# An antibody Fv against an NTF2-like protein

The most distinctive feature of this site is an aspartate on a loop, an acidic spot beside a mostly greasy surface of helix and strand. The target is a nuclear transport factor 2 family protein from Actinomycetes, and the binder is an antibody Fv. Every structure and every outcome here is computed, not measured: each effect is read from a prediction model's score for the interface, and no experiment backs it up.

Target sequence: MDETTAVEDARDGATTPSQVVTGFVAAFGTREAARLAPYLHEDIEFQAYGDAPVHGRDAVLAIWAGVFASMAAVEFRTLNRATNGDLVIEEQVHGLGLPGRPVAPIRNMAVYRVQHGRIIEWRDYTNPEYARTLM

Starting binder, heavy chain then light chain: VH: EVQLVESGPGLVKPSETLSLTCTVSRFSSKFYLYTWIRQPPGKGLEWIGGIFLNGVTYYSSWAKSRVTISVDTSKNQFSLKLSSVTAADTAVYYCARAGGGLLFGYRLLDLWGQGTLVTVSS VL: DIQMTQSPSSLSASVGDRVTITCQSIKSLRNGNVGWYQQKPGKAPKLLIYEASKLQSGVPSRFSGSGSGTDFTLTISSLQPEDFATYYCAGARFLRFNETFGQGTKVEIK

H: and L: mark the binder's chains; residues without a prefix belong to the target. Numbering runs sequentially along each chain, not by an antibody scheme.

The aspartate is Asp51. In the starting model L:Arg30 forms a salt bridge with it. Nearby, H:Phe31 and H:Phe52 pack around Ala69 to Ala72 and Pro99, L:Leu95 and L:Phe97 cover Phe46, Ile63 and Gly66, and H:Phe104 rests on Pro128 and Ala131. Each round below is compared with the current lead, the best design so far.

## The light chain's first loop, beside Asp51

The binder is altered by L:Leu29→Ser. Its predicted grip on the target is thereby tightened, and the substitution is carried forward. L:Leu29 has no steady contact with the target, and L:Ser29 only grazes Gly50. The larger changes are next door: L:Arg30 now packs on Gly50 and Asp51, and L:Arg96 gains a salt bridge with Asp51. In exchange, L:Phe94 leaves Ala48 and Asp51, and L:Leu95 leaves Phe46. A small polar residue may simply suit this polar edge better than leucine.

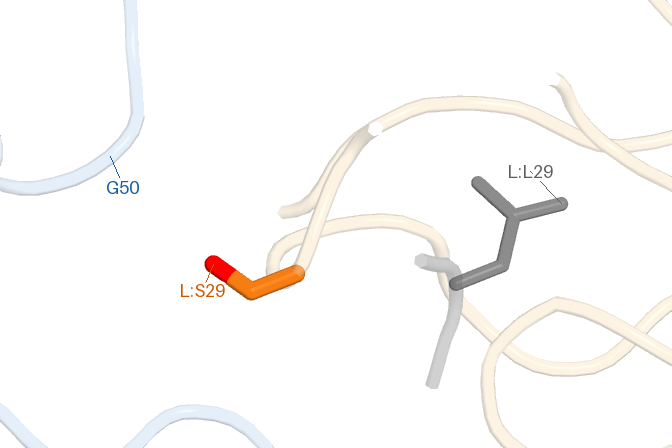
L:Leu29→Ser near Gly50, with the old side chain in gray, the new one in orange and the target in blue. In every panel, a dashed line is a polar contact in that particular model; some don't hold up in repeat predictions, and the text doesn't count them.

## The third loops, over the helix and strands

Carrying H:Gly100→Asn/L:Phe97→Pro, the binder forms a predicted interaction with the target that is weaker than that of the current lead, which stays in place. L:Phe97 packs on Gly66 and Val67, and L:Pro97 holds neither steadily. H:Gly100 lightly touches Leu98, while H:Asn100 lightly touches Pro99. Elsewhere L:Arg30 loses its salt bridge with Asp51, although L:Phe94 regains Ala48 and L:Leu95 regains Ile63. The loss of an aromatic surface at L:97 probably hurts, but the round does not separate the two substitutions.

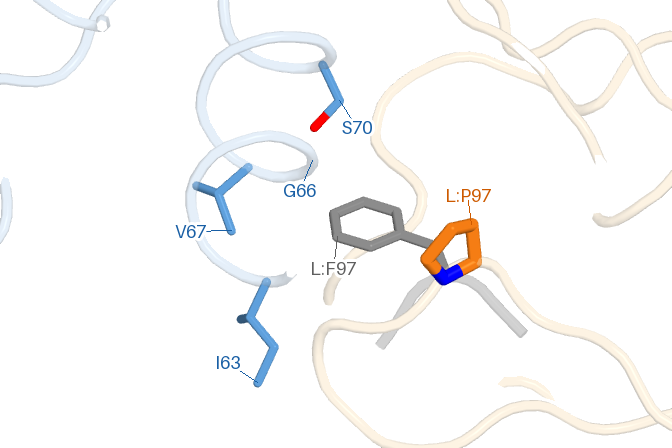
L:Phe97→Pro beside Ile63, Gly66, Val67 and Ser70.

If we introduce H:Leu103→Arg/L:Phe94→Val, what we will see, by prediction, is looser binding, and the lead is unchanged. H:Leu103 packs on Met71 and Leu96. H:Arg103 keeps Leu96, adds Trp64 and forms a new salt bridge with Asp124. L:Phe94 packs on Pro128 and Arg132, whereas the shorter L:Val94 only brushes Asp51. H:Phe104 picks up Ile106, Pro128 and Ala131, but L:Arg30 lets go of Gly50 and Asp51, salt bridge included. The new charge pair evidently does not make up for the rest, and the blame cannot be divided between the two positions.

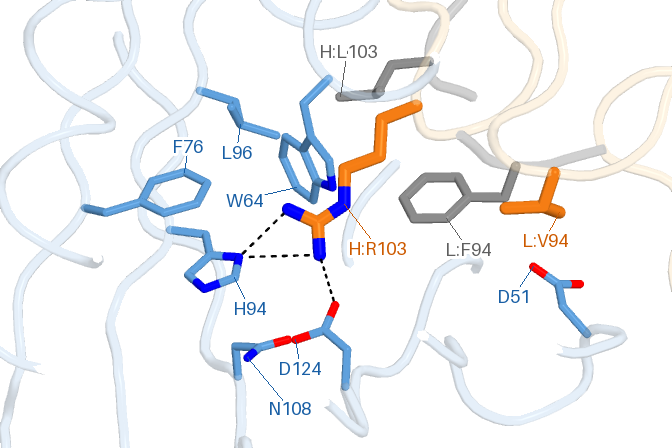
H:Leu103→Arg/L:Phe94→Val, with Asp51, Trp64, Phe76, His94, Leu96, Asn108 and Asp124 drawn.

## The heavy chain's first and second loops

H:Phe31→Leu/L:Asn31→Ser on the binder: predicted binding far down vs. the current lead, which is kept. In the lead, H:Phe31 packs on Ser70, Met71, Ala72 and Pro99, and the backbone of L:Asn31 hydrogen-bonds to Arg132. With both substitutions the model no longer settles on a reliable placement, so there are no new contacts to read and nothing shows which change matters more.

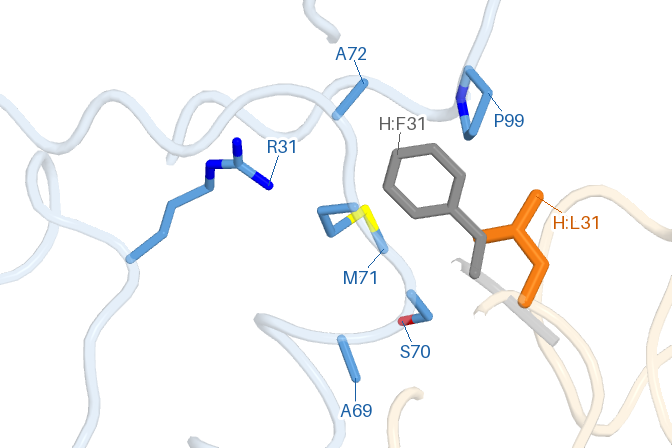
H:Phe31→Leu near Arg31, Ala69, Ser70, Met71, Ala72 and Pro99.

The binder is altered by H:Phe52→Tyr. Its predicted grip on the target is thereby loosened, and the lead stands. Both side chains pack on Ala69 and Ser70, but tyrosine gives up Gly66. At a distance, L:Arg30 leaves Pro128 while L:Leu95 regains Phe46. This is a lone substitution, so the drop belongs to it; the added hydroxyl is perhaps a poor match for so nonpolar a patch.

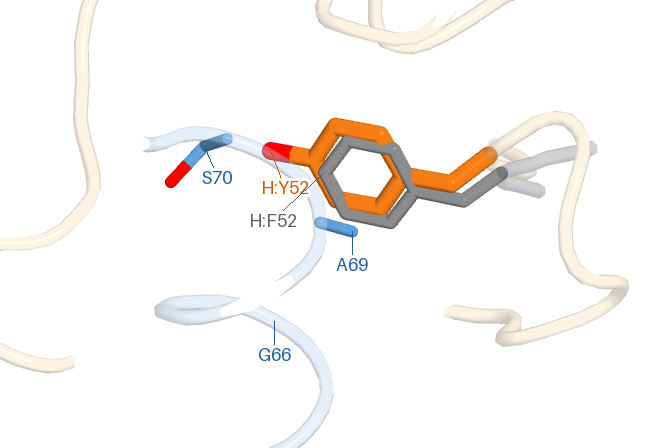
H:Phe52→Tyr against Gly66, Ala69 and Ser70.

Carrying H:Phe52→Asn/H:Phe104→Gln, the binder forms a predicted interaction with the target that is far weaker than that of the current lead, so neither substitution is kept. H:Phe52 covers Gly66, Ala69 and Ser70, and H:Phe104 covers Leu98, Arg132 and Met135. The model finds no dependable placement for the altered binder. Two polar amides in place of two greasy rings probably remove too much hydrophobic contact, though their shares remain unknown.

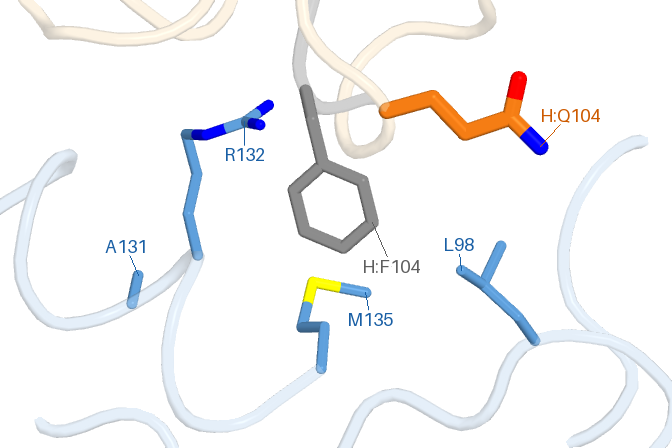
H:Phe104→Gln near Leu98, Ala131, Arg132 and Met135.

## Arginines around Asp51

If we introduce L:Arg96→Tyr, what we will see, by prediction, is looser binding, and the lead remains. L:Arg96 forms a salt bridge with Asp51 and packs on Ile63. L:Tyr96 touches Val54 and Ile63 only lightly. L:Ser28 gains a hydrogen bond to Asp51 and L:Leu95 reaches Phe46, while H:Phe52 leaves Gly66. The likely reason is charge: neutral tyrosine cannot replace the salt bridge.

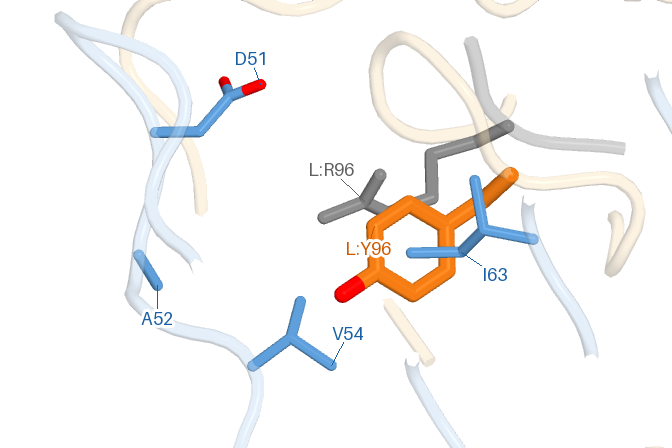
L:Arg96→Tyr beside Asp51, Ala52, Val54 and Ile63.

H:Phe31→Leu/H:Gly100→Glu on the binder: predicted binding flat vs. the current lead, which is not replaced. H:Leu31 keeps Ser70, Met71 and Pro99 and loses only Ala72. H:Glu100 packs on Leu98, which glycine merely grazes. H:Phe104 gains Leu96, L:Phe94 gains Ala48 and L:Leu95 gains Phe46, against the loss of H:Phe52 on Gly66 and of the salt bridge between L:Arg30 and Asp51. Leucine is still hydrophobic, which may be why H:31 tolerates it here, though H:Glu100 could be masking a cost.

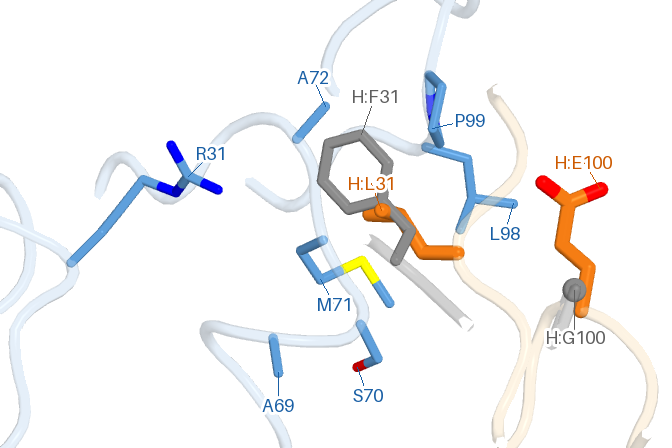
H:Phe31→Leu/H:Gly100→Glu, with Arg31, Ala69, Ser70, Met71, Ala72, Leu98 and Pro99 drawn.

The binder is altered by L:Arg93→Gln. Its predicted grip on the target is thereby kept about as it was, and the lead retains its arginine. L:Arg93 forms a salt bridge with Asp51, and L:Gln93 only skims it. H:Phe104 gains Ala131 and L:Leu95 gains Phe46 and Ile63, while H:Phe52 loses Gly66. One charge here seems expendable, perhaps because L:Arg30 and L:Arg96 also serve Asp51 in the lead.

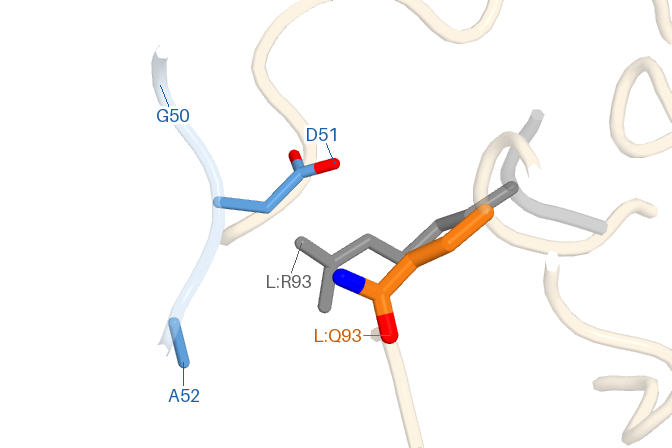
L:Arg93→Gln beside Gly50, Asp51 and Ala52.

## Helix, strand and the Arg132 edge

Carrying L:Gly32→Asp/L:Phe97→Lys, the binder forms a predicted interaction with the target that is far weaker than that of the current lead, which is retained. L:Gly32 lightly touches Arg132, and L:Phe97 packs on Gly66 and Val67. The model cannot place the altered binder with confidence. A charged lysine is an unlikely substitute for phenylalanine on that nonpolar pair, but the aspartate may contribute too.

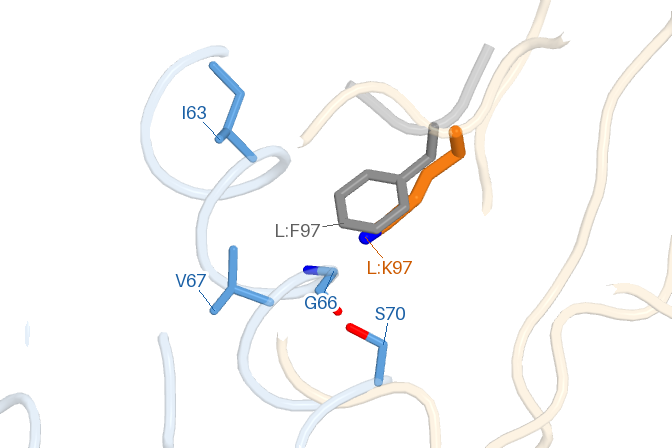
L:Phe97→Lys laid onto the earlier design's pose, near Ile63, Gly66, Val67 and Ser70.

If we introduce H:Tyr58→His/H:Phe104→Leu, what we will see, by prediction, is tighter binding, and both substitutions join the lead. H:Tyr58 packs on Gly66 and its side chain hydrogen-bonds to the backbone of Ala62 and Gly66; H:His58 just grazes those two residues. H:Phe104 packs on Leu98, Arg132 and Met135, and H:Leu104 keeps only Arg132. The listed contacts shrink, so they do not explain the gain, nor can it be assigned to either position.

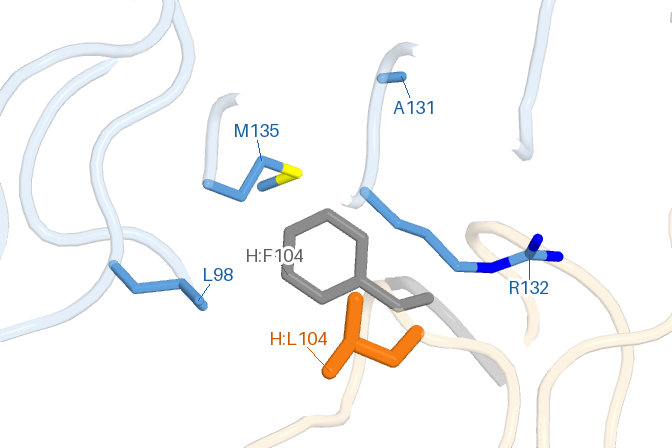
H:Phe104→Leu near Leu98, Ala131, Arg132 and Met135.

H:Leu103→Gly/L:Leu95→Pro on the binder: predicted binding far down vs. the current lead, which is unchanged. H:Leu103 packs on Met71, and L:Leu95 packs on the target's Leu96. With both leucines gone, the model offers no trustworthy pose. Lost hydrophobic bulk is a plausible cause, but the round does not say at which position.

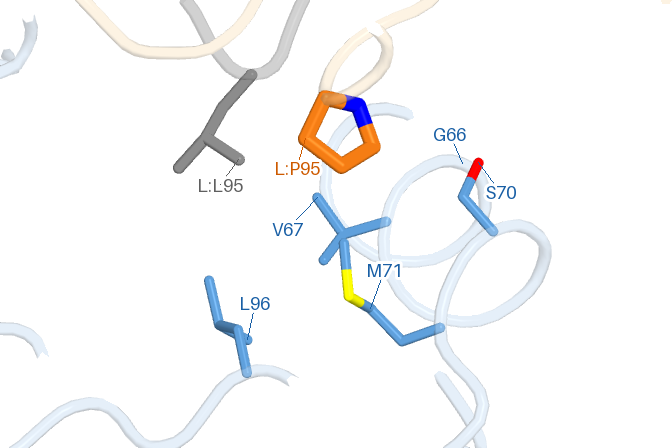
L:Leu95→Pro near Gly66, Val67, Ser70, Met71 and Leu96.

The binder is altered by H:Leu103→Pro/L:Phe94→Tyr. Its predicted grip on the target is thereby tightened, and both substitutions are carried forward. H:Pro103 gives up Met71 and makes no steady contact of its own. L:Phe94 packs on Pro128, Ala131, Arg132 and Met135; L:Tyr94 keeps the first two and adds Thr126. Tyrosine retains the aromatic ring, which may help it hold this surface, but the gain belongs to the pair.

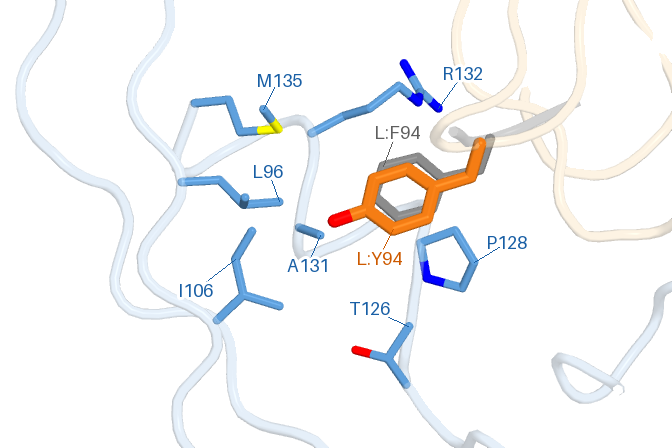
L:Phe94→Tyr, with Leu96, Ile106, Thr126, Pro128, Ala131, Arg132 and Met135 drawn.

## Back to the aromatic patch and the loop tips

Carrying H:Phe31→His/H:Phe52→Tyr, the binder forms a predicted interaction with the target that is weaker than that of the current lead, which holds. The side chain of H:His31 gains a hydrogen bond to the backbone of Ala69 and packs on Ser70 and Pro99, but Met71 and Ala72 are lost. H:Tyr52 still packs on Ala69 and Ser70, and L:Phe97 leaves Ser70. More polar side chains again seem a poor trade on this patch; H:Phe52→Tyr is already unfavorable alone, so the histidine's own effect stays unclear.

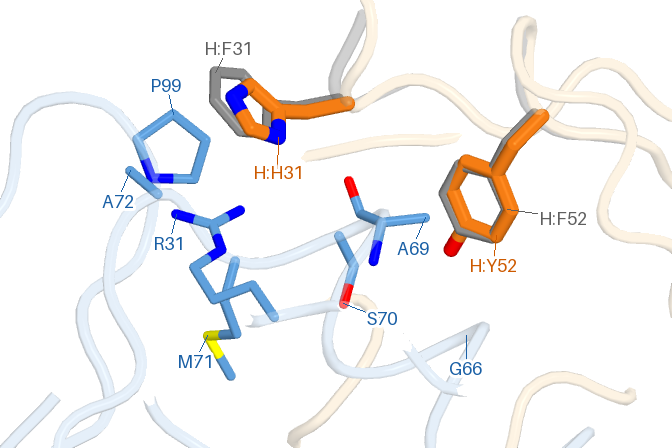
H:Phe31→His/H:Phe52→Tyr, with Arg31, Gly66, Ala69, Ser70, Met71, Ala72 and Pro99 drawn.

If we introduce H:Gly105→Phe/L:Arg96→Tyr, what we will see, by prediction, is looser binding, and the lead is left as it is. H:Gly105 has no steady contact, whereas H:Phe105 packs on Met135. L:Tyr96 packs on Val54 and Ile63 but lacks arginine's salt bridge with Asp51. That missing charge is the likelier cause, since the same tyrosine also weakens predicted binding alone.

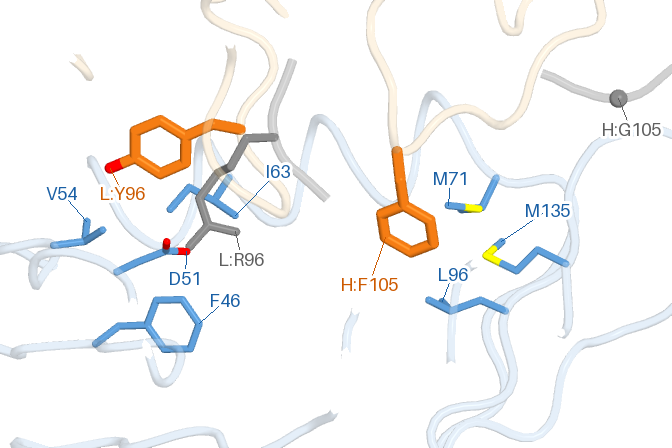
H:Gly105→Phe/L:Arg96→Tyr, with Phe46, Asp51, Val54, Ile63, Met71, Leu96 and Met135 drawn.

## The best design

The overall best carries L:Leu29→Ser, H:Tyr58→His, H:Phe104→Leu, H:Leu103→Pro and L:Phe94→Tyr. Its predicted binding is far stronger than the starting design's, and its modelled interface is confident.

Final binder, heavy chain then light chain: VH: EVQLVESGPGLVKPSETLSLTCTVSRFSSKFYLYTWIRQPPGKGLEWIGGIFLNGVTHYSSWAKSRVTISVDTSKNQFSLKLSSVTAADTAVYYCARAGGGLPLGYRLLDLWGQGTLVTVSS VL: DIQMTQSPSSLSASVGDRVTITCQSIKSSRNGNVGWYQQKPGKAPKLLIYEASKLQSGVPSRFSGSGSGTDFTLTISSLQPEDFATYYCAGARYLRFNETFGQGTKVEIK

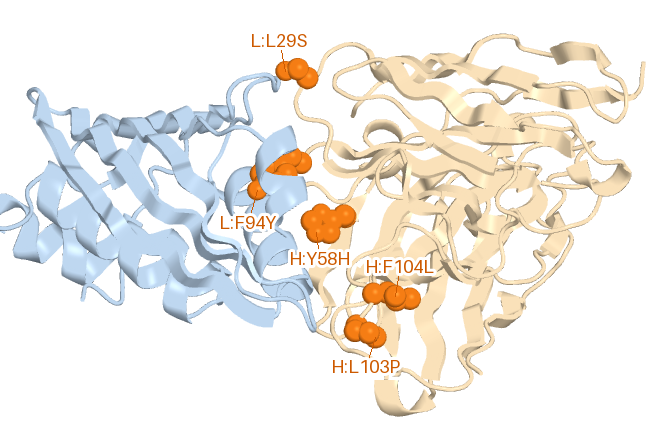
The whole final complex, with the target in pale blue, the binder in pale orange and the side chains that differ from the start as orange spheres.

## What this target wants from a binder

The predictions favor positive charge around Asp51. In the final model L:Arg30, L:Arg93 and L:Arg96 all form salt bridges with it. L:Arg96 is the one to keep, since tyrosine there costs predicted binding; L:Arg93 can become glutamine with little change.

They also favor a hydrophobic patch on Ala69, Ser70 and their neighbors. H:52 is best left as phenylalanine, as even tyrosine is unfavorable. H:31 is less certain: leucine appears once in a neutral pair and once in a very poor one. L:97 probably wants its phenylalanine against Gly66 and Val67, and L:95 its leucine, though both were only changed alongside other positions.

At the Pro128 and Ala131 edge, an aromatic residue at L:94 fits the results, with tyrosine part of a favorable pair. H:104 accepts leucine in a favorable pair, while glutamine appears only in a very poor one. H:103 need not touch the target at all, since proline there belongs to a favorable pair. At L:29, a small polar serine is preferred over leucine.

The main things to avoid are giving up the charge at L:96 and putting polar groups on the greasy patch. A new contact is no guarantee either: the extra salt bridge to Asp124 and the added packing on Met135 both come in rounds where predicted binding falls.